Side-chain replacements in a minibinder against a replication protein O domain

The target is a Collinsella protein containing a bacteriophage lambda replication protein O N-terminal domain. The binding site spans strands, loops and neighbouring helices, and the binder is a helical miniprotein of 76 residues.

Target sequence: MSELPSISDIFSDDVNEQRKIKGKMDKANFISVPEWACCVTTVAAERLILGLVWKFGKPSTNKKAMGFYAKSKWIEEHYHLSKNTISRAHTSLKKKRYIQKAGDGSWMLNYAAIYRAAVENGWEPPKS

Starting binder: GIRRFLRRQIRRNKRLLERVTAAMNAYIDATEPILEGLPDDSPRAKSIYNTAAGYFYAVNSIFLLIKHLERQLEAA

The two are predicted to dock like this:
Amino acid sequence: MSELPSISDIFSDDVNEQRKIKGKMDKANFISVPEWACCVTTVAAERLILGLVWKFGKPSTNKKAMGFYAKSKWIEEHYHLSKNTISRAHTSLKKKRYIQKAGDGSWMLNYAAIYRAAVENGWEPPKS
Amino acid sequence: GIRRFLRRQIRRNKRLLERVTAAMNAYIDATEPILEGLPDDSPRAKSIYNTAAGYFYAVNSIFLLIKHLERQLEAA
């Protein structure tokens, strides 16, 4: 009879388990969606694509550079957007002149066009 | 003085940005029908994409220079 957990012990275990779960969730990959991306499109997939292209940096030094096509597959597998949804988002953003495909298959942002459109739609750039 | 020089450079670069943007848009508009008939991995498609990306590089570079000059003017 002596080893039944108290209510306090049960709550402590739950809190510790919640902290462990939160710690794993905090380490997950994520896409940063900047405020200005939300100002230039209302389509969630377009916002995610803008965030991804914005974060595009040098390819990993441990792996060969992969073009945009490989990144679309990665997005599909890790964020569960369909290939058609990703393709439609790229087409729409390209028509708006916010992104452009390069010859190696990667994508670029048009900062000037996005900045102007975002400000026109209420984005308040940080001072200076 | 330095402030008048910076204001002149900002104005000059804003006009340049407008001209390069117009050239970029004209190029993209003219080449979109050509791309519709090409595989994305064909040499011609890649050449068109590289030229369009070159315009984006130029536009972005001019824009960033303008922002740099504006920061210098504010600090002057």
């Amino acid at each position: 009879m002596s080893e039944l957990p108290s209510i306090s012990d049960i709550f402590s275990d739950d809190v510790n388990e919640q902290r462990k779960i939160k710690g794993k969730m905090d380490k997950a990959n994520f896409i940063s969606v900047p405020e200005w991306a939300c100002c230039v499109t209302t389509v969630a997939a377009e916002r995610l694509i803008l965030g991804l292209v914005w974060k595009f940096g040098k390819p990993s030094t441990n792996k060969k550079a992969m073009g945009f096509y490989a990144k679309s597959k990665w997005i599909e597998e890790h964020y569960h957007l369909s290939k058609n949804t990703i393709s439609r988002a790229h087409t729409s953003l390209k028509k708006k002149r916010y992104i452009q495909k390069a010859g190696d298959g990667s994508w670029m942002l048009n900062y000037a066009a996005i900045y102007r459109a975002a400000v026109e739609n209420g984005w308040e750039p940080p001072k200076s | 003085g330095i402030r008048r020089f910076l204001r002149r450079q900002i104005r000059r670069n804003k006009r340049l940005l407008e001209r390069v943007t117009a050239a970029m848009n004209a190029y993209i508009d003219a080449t979109e029908p050509i791309l519709e008939g090409l595989p994305d991995d064909s040499p011609r498609a890649k050449s068109i994409y590289n030229t369009a990306a070159g315009y984006f590089y130029a536009v972005n570079s001019i824009f960033l220079l303008i922002k740099h000059l504006e920061r210098q003017l504010e600090a002057a």

At the start, the binder's first helix meets target Arg97, while its second runs from target Gln100–Gly103 across Met108 to Tyr111 and Tyr115. All structures and binding effects here are computed, and none is measured. Each trial modifies the best design so far, called the incumbent.

Trial 1. Glu32Asp shortens a first-helix residue with no steady target contact, and Tyr57Lys replaces a second-helix ring resting on target Met108. With both, predicted binding comes out stronger than for the starting design, and the variant becomes the incumbent. Asp32 grazes target Lys94, and Lys57 still meets Met108, probably through its hydrocarbon stem. Neither replacement can be credited alone.

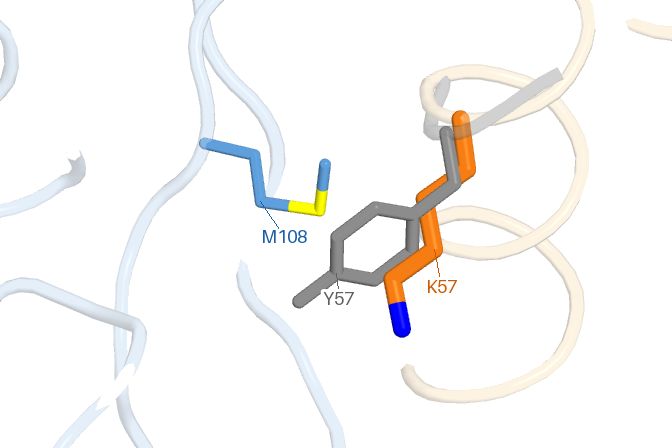
Tyr57Lys beside target Met108, with the old side chain gray, the new one orange and target residues blue. Only one of the repeated predictions is pictured each time, with dashes for its possible hydrogen bonds; some don't hold up in repeat predictions, and the text doesn't count them.

Trial 2. Tyr49Phe and Ala52Gln alter second-helix residues, the former lying against target Lys101 and Ala102, the latter against Gln100. Following these replacements, the modelled complex is far less stable, so the incumbent stays. No reliable binding geometry emerges. Glutamine may crowd a space suited to alanine, although the missing hydroxyl could also matter.

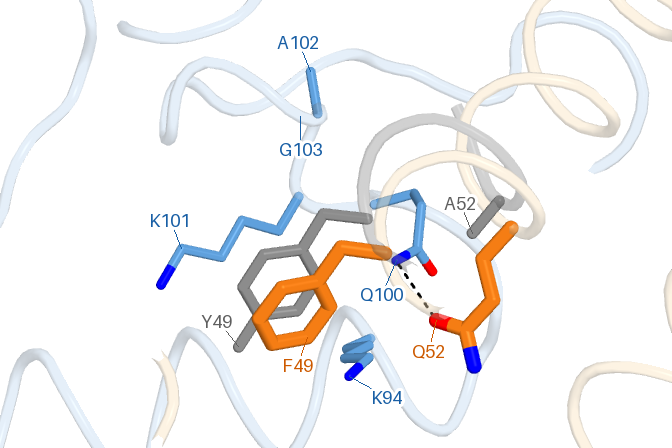
Tyr49Phe and Ala52Gln near target Gln100, Lys101 and Ala102.

Trial 3. Asn50Asp changes a second-helix residue hydrogen-bonded to the backbone of target Gly103. Phe56Tyr adds a hydroxyl to a ring covering target Arg97, Ile99, Gln100 and Met108–Asn110. The pair renders the binder more potent in prediction and is carried forward. Asp50 keeps its bond, while Tyr56 retains the packing and adds hydrogen bonds to the Arg97 and Ile99 backbone. Either those bonds or the new negative charge could be responsible.

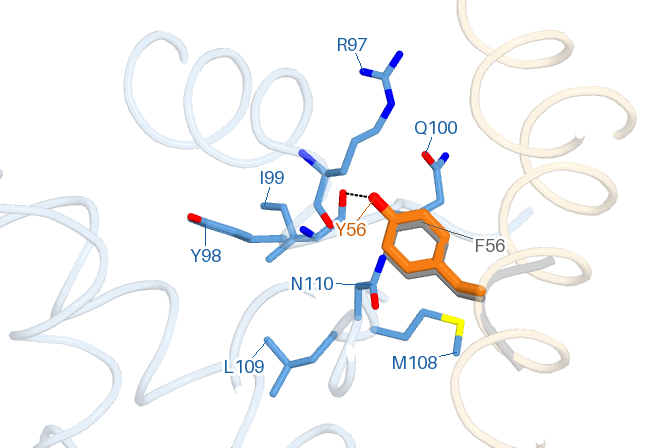
Phe56Tyr among target Arg97–Gln100 and Met108–Asn110.

Trial 4. Ser61Ala removes a second-helix hydroxyl that has no lasting contact with the target. Computed binding comes out about equal to that of the incumbent, which is retained. Alanine makes no steady contact either, which probably explains the indifference.

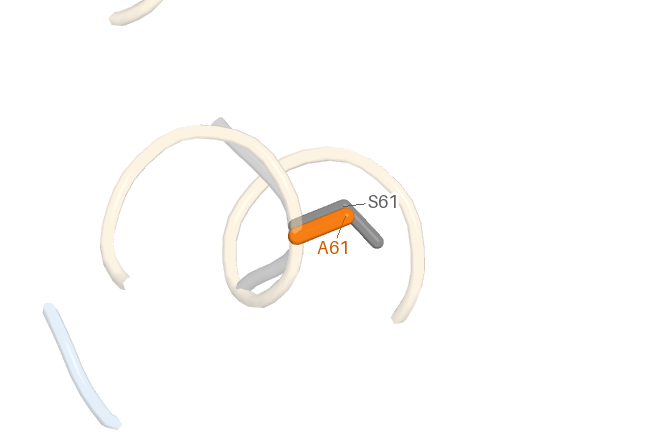
Ser61Ala, with no target residue near enough to draw.

Trial 5. Ile28Met replaces a branched first-helix side chain lying against target Arg97. The predicted complex is much less stable, and the replacement is dropped. Met28 still touches Arg97 and binder Asp32 gains a salt bridge to it, but binder Asn25 and Tyr56 lose their hydrogen bond and packing with it, respectively. Binder Lys46 also leaves target Gly103. Isoleucine may hold the arginine where its other partners can reach it.

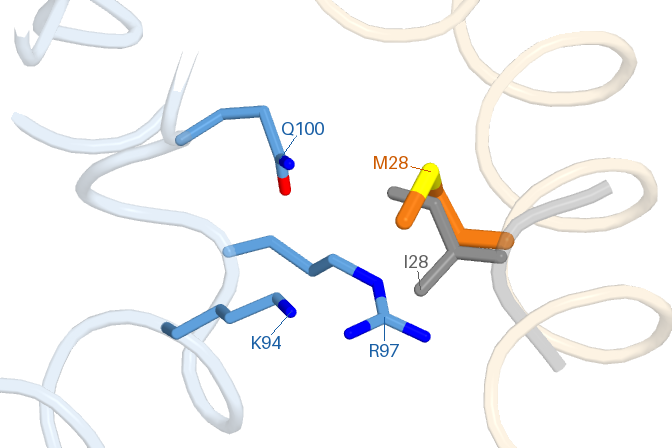
Ile28Met beside target Lys94, Arg97 and Gln100.

Trial 6. Asp50Pro replaces the binder's hydrogen-bond partner for target Gly103. It renders the binder far less potent in the model and is discarded. Proline touches Gly103 without bonding, and binder Lys46 and Tyr49 lose contact with target Gly103 and Ala102, respectively. Beyond the lost bond, proline probably distorts the helix because it lacks a backbone amide hydrogen.

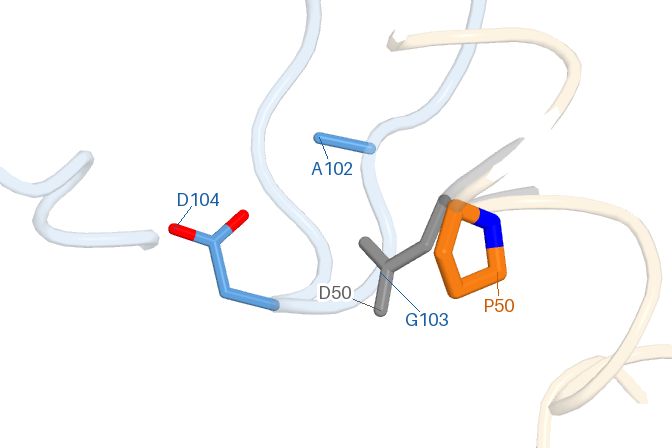
Asp50Pro beside target Ala102, Gly103 and Asp104.

Trial 7. Asn60Tyr changes a second-helix amide that hydrogen-bonds to the backbone of target Leu109 and Tyr111 and rests against the latter. Predicted binding comes out far weaker, so Asn60 stays. The variant cannot be placed confidently on the target. A compact amide can donate and accept hydrogen bonds at a spacing that the larger tyrosine probably cannot reproduce.

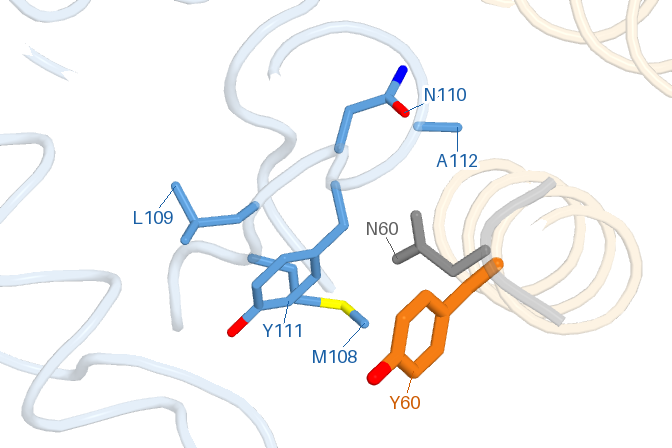
Asn60Tyr beside target Met108–Ala112.

Trial 8. Glu18Asp shortens a first-helix residue brushing target Arg116, and Arg44Glu reverses a second-helix charge with no steady target partner. The modelled complex is about equally stable, and neither is kept. Asp18 still brushes Arg116 and Glu44 finds no partner, suggesting that both positions are peripheral.

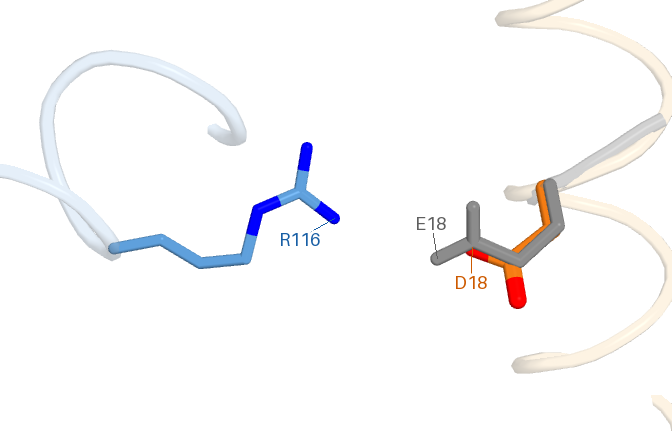
Glu18Asp near target Arg116.

Trial 9. Asn25Tyr replaces a first-helix residue hydrogen-bonded to target Arg97, and Ala53Ile enlarges a second-helix residue touching target Ala102. Together they lower predicted potency and are set aside. Ile53 reaches target Gln100–Ala102 and Met108, but Tyr25 merely leans on Arg97, and binder Tyr56 loses its packing there. The wider contact may fail to repay the disturbance around the arginine.

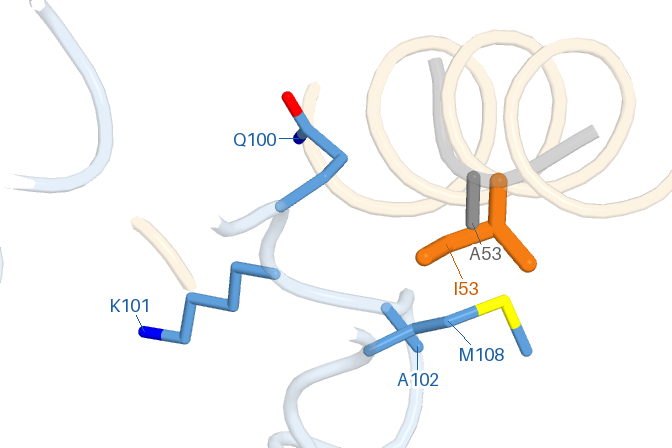
Ala53Ile among target Gln100, Lys101, Ala102 and Met108.

Trial 10. Ala52Val enlarges the residue facing target Gln100, while Phe63Arg replaces a second-helix ring nestled against target Tyr111, Ala112 and Tyr115. Computed binding comes out far weaker, and the incumbent stands. There is no dependable model of the new contacts. Crowding at position 52 and a charge on a hydrophobic patch are both plausible causes.

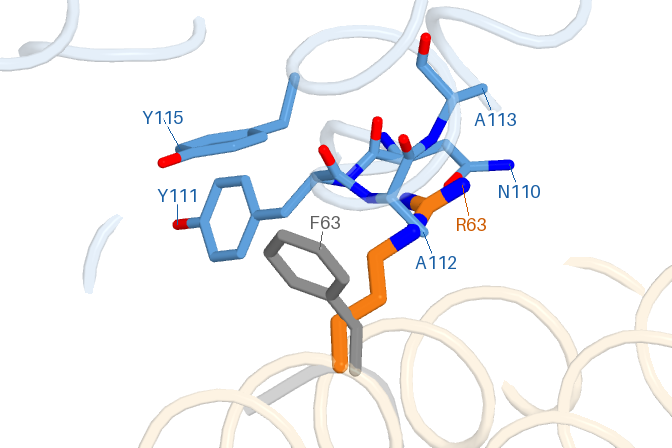
Phe63Arg near target Tyr111, Ala112 and Tyr115, with the variant laid onto the earlier design's pose.

Trial 11. Ser47Ala changes a second-helix residue without steady target contact, and Tyr56Phe removes the hydroxyl bonded to the backbone of target Arg97 and Ile99. The predicted complex is about as stable as before, so the incumbent remains. Phe56 preserves the packing without those bonds. They therefore seem to add little, which hints that Asp50 contributes to the gain in trial 3.

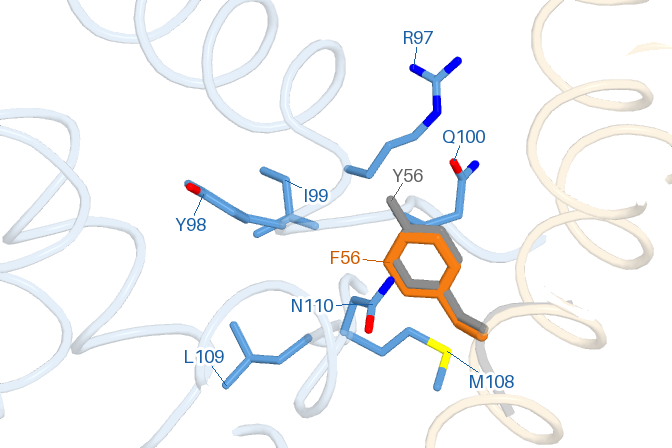
Tyr56Phe among target Arg97–Gln100 and Met108–Asn110.

Trial 12. Val59Ile extends a second-helix side chain that lightly touches target Asn110 and Ala112. It renders the binder more potent in prediction and joins the incumbent. Ile59 touches the same residues just as lightly, so the contacts do not explain the gain. Isoleucine's greater preference for helices may help.

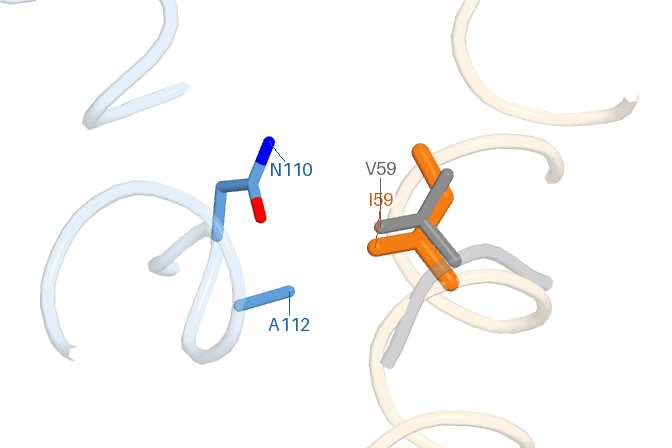
Val59Ile near target Asn110 and Ala112.

Trial 13. Asp32Ser removes a charge that currently has no steady target partner, and Ile59Met changes the residue skimming target Asn110 and Ala112. Modelled binding comes out weaker, and both are rejected. Ser32 remains unengaged, while Met59 skims only Asn110. A more flexible side chain or a reduced attraction to the basic target surface could account for the loss.

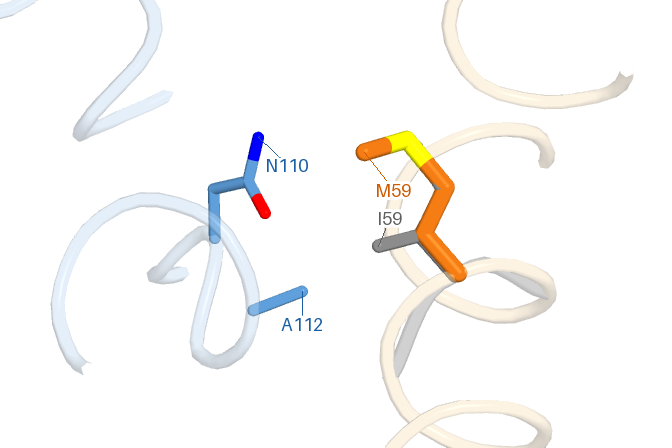
Ile59Met near target Asn110 and Ala112.

Trial 14. Ile28Leu moves the branch point of a side chain against target Arg97, and Tyr56Phe again removes the hydroxyl bonded to target Arg97 and Ile99. The computed complex is less stable, leaving the incumbent in place. Leu28 still meets Arg97 and binder Asp32 gains a salt bridge to it, but binder Met24, Asn25 and Phe56 lose hold of it. Given trials 5 and 11, leucine is the likelier cause.

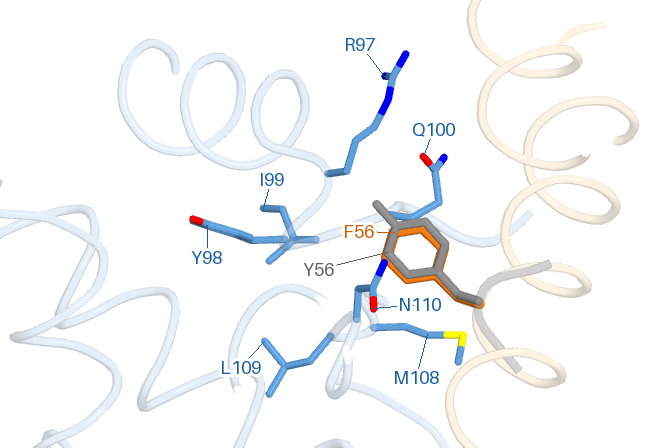
Tyr56Phe beside target Arg97–Gln100 and Met108–Asn110.

Trial 15. Tyr56Thr removes the whole ring spanning target Arg97, Ile99, Gln100 and Met108–Asn110. The replacement raises predicted potency and is carried forward. Thr56 touches only Gln100, Met108 and Asn110, and binder Met24 leaves Arg97. However, binder Asp32 gains a salt bridge with target Lys94, and binder Ala53 reaches Met108. The smaller side chain may let the helices settle more favorably onto the target.

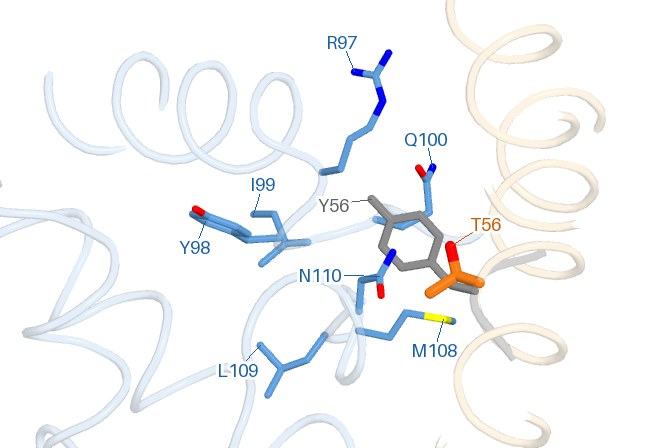
Tyr56Thr among target Arg97–Gln100 and Met108–Asn110.

Trial 16. Phe63Leu puts a smaller hydrophobic residue in place of the ring against target Tyr111, Ala112 and Tyr115. Predicted binding comes out weaker, so Phe63 stays. Leucine retains Tyr111 and Ala112 but misses Tyr115, to which binder Lys67 now hydrogen-bonds. That bond apparently cannot replace the aromatic packing.

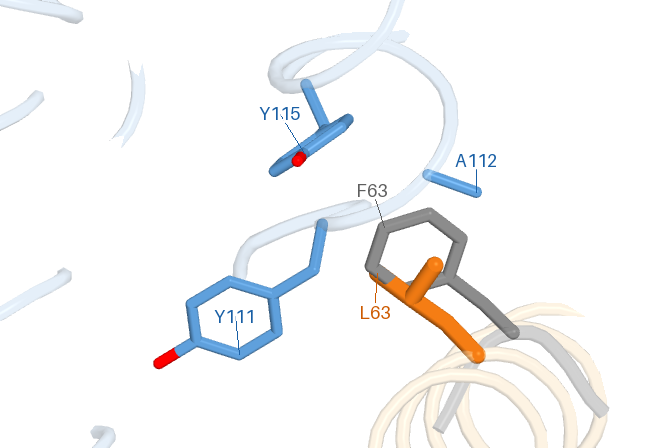
Phe63Leu beside target Tyr111, Ala112 and Tyr115.

Trial 17. Thr56Trp enlarges the residue touching target Gln100, Met108 and Asn110, while Ser61Ala changes one without steady contact. The modelled complex is far less stable, and neither is adopted. No trustworthy bound arrangement emerges. Since Ser61Ala alone is neutral in trial 4, tryptophan probably exceeds the space that accommodates phenylalanine or tyrosine.

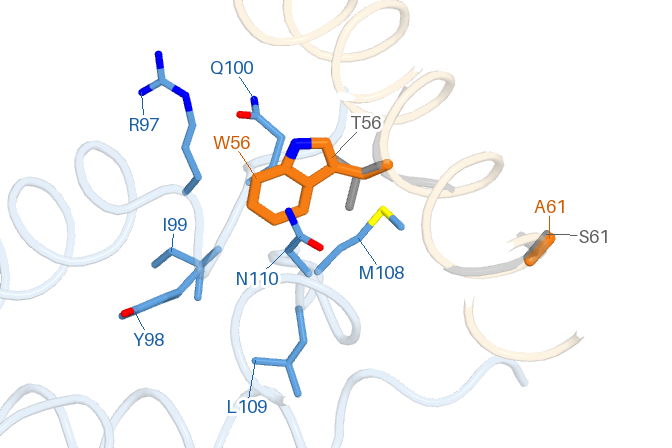
Thr56Trp and Ser61Ala with target Arg97–Gln100 and Met108–Asn110.

Trial 18. Asn25Tyr replaces the amide bonded to target Arg97, and Asp40Trp replaces a loop residue salt-bridged to target Lys101. The pair renders the binder less potent in prediction and is dropped. Tyr25 rests on Arg97, which loses binder Ile28, and Trp40 only grazes Lys101. New packing elsewhere, including binder Met24 on target Gln100, seems insufficient to offset the lost polar interactions.

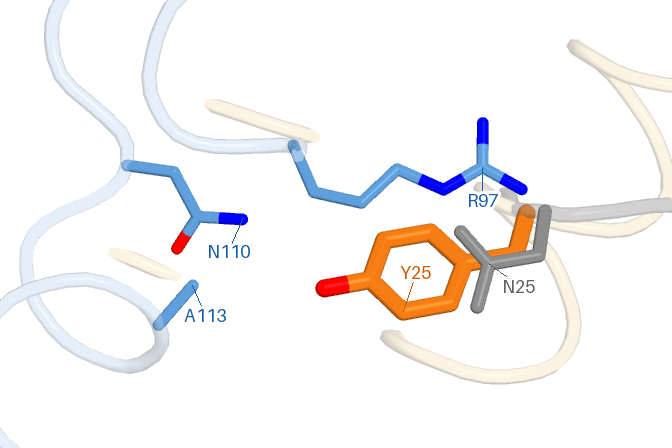
Asn25Tyr near target Arg97, Asn110 and Ala113.

Trial 19. Asn60Phe replaces the amide bonded to the backbone of target Leu109 and Tyr111, and Phe63Val shrinks the residue against target Tyr111, Ala112 and Tyr115. Computed binding comes out far weaker, and the incumbent is retained. The variant's placement is too uncertain to assign contacts, but trials 7 and 16 suggest that both replacements contribute.

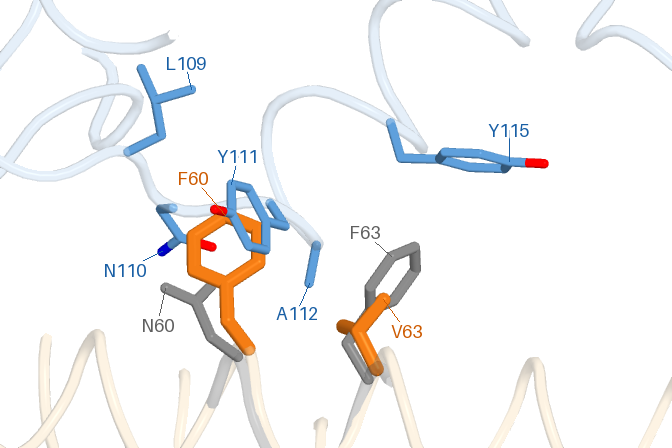
Asn60Phe and Phe63Val near target Leu109, Tyr111 and Tyr115, with the variant laid onto the earlier design's pose.

The best design overall is the incumbent from trial 15, predicted to bind far more strongly than the start, with a confidently modelled interface. It carries Glu32Asp, Asn50Asp, Phe56Thr, Tyr57Lys and Val59Ile.

Final binder: GIRRFLRRQIRRNKRLLERVTAAMNAYIDATDPILEGLPDDSPRAKSIYDTAAGYTKAINSIFLLIKHLERQLEAA

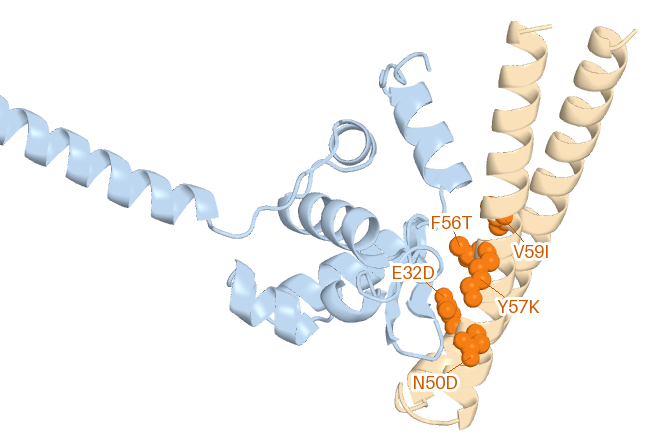
The final complex, with the target pale blue, the binder pale orange and side chains that differ from the start as orange spheres.

Against this target, the predictions favor a binder with asparagine at 60 to bond to the Leu109 and Tyr111 backbone, and phenylalanine at 63 to span target Tyr111 and Tyr115. Around target Arg97 they favor binder Ile28 over leucine or methionine, probably supported by the amide of Asn25. Aspartates at binder positions 32, 40 and 50 suit target Lys94, Lys101 and the Gly103 backbone, respectively, although the value of each charge is not isolated. Threonine is preferred to a ring at 56, and isoleucine to valine at 59. The predictions argue against proline at 50, rings at 60, tryptophan at 56 and, from paired replacements only, enlarging Ala52.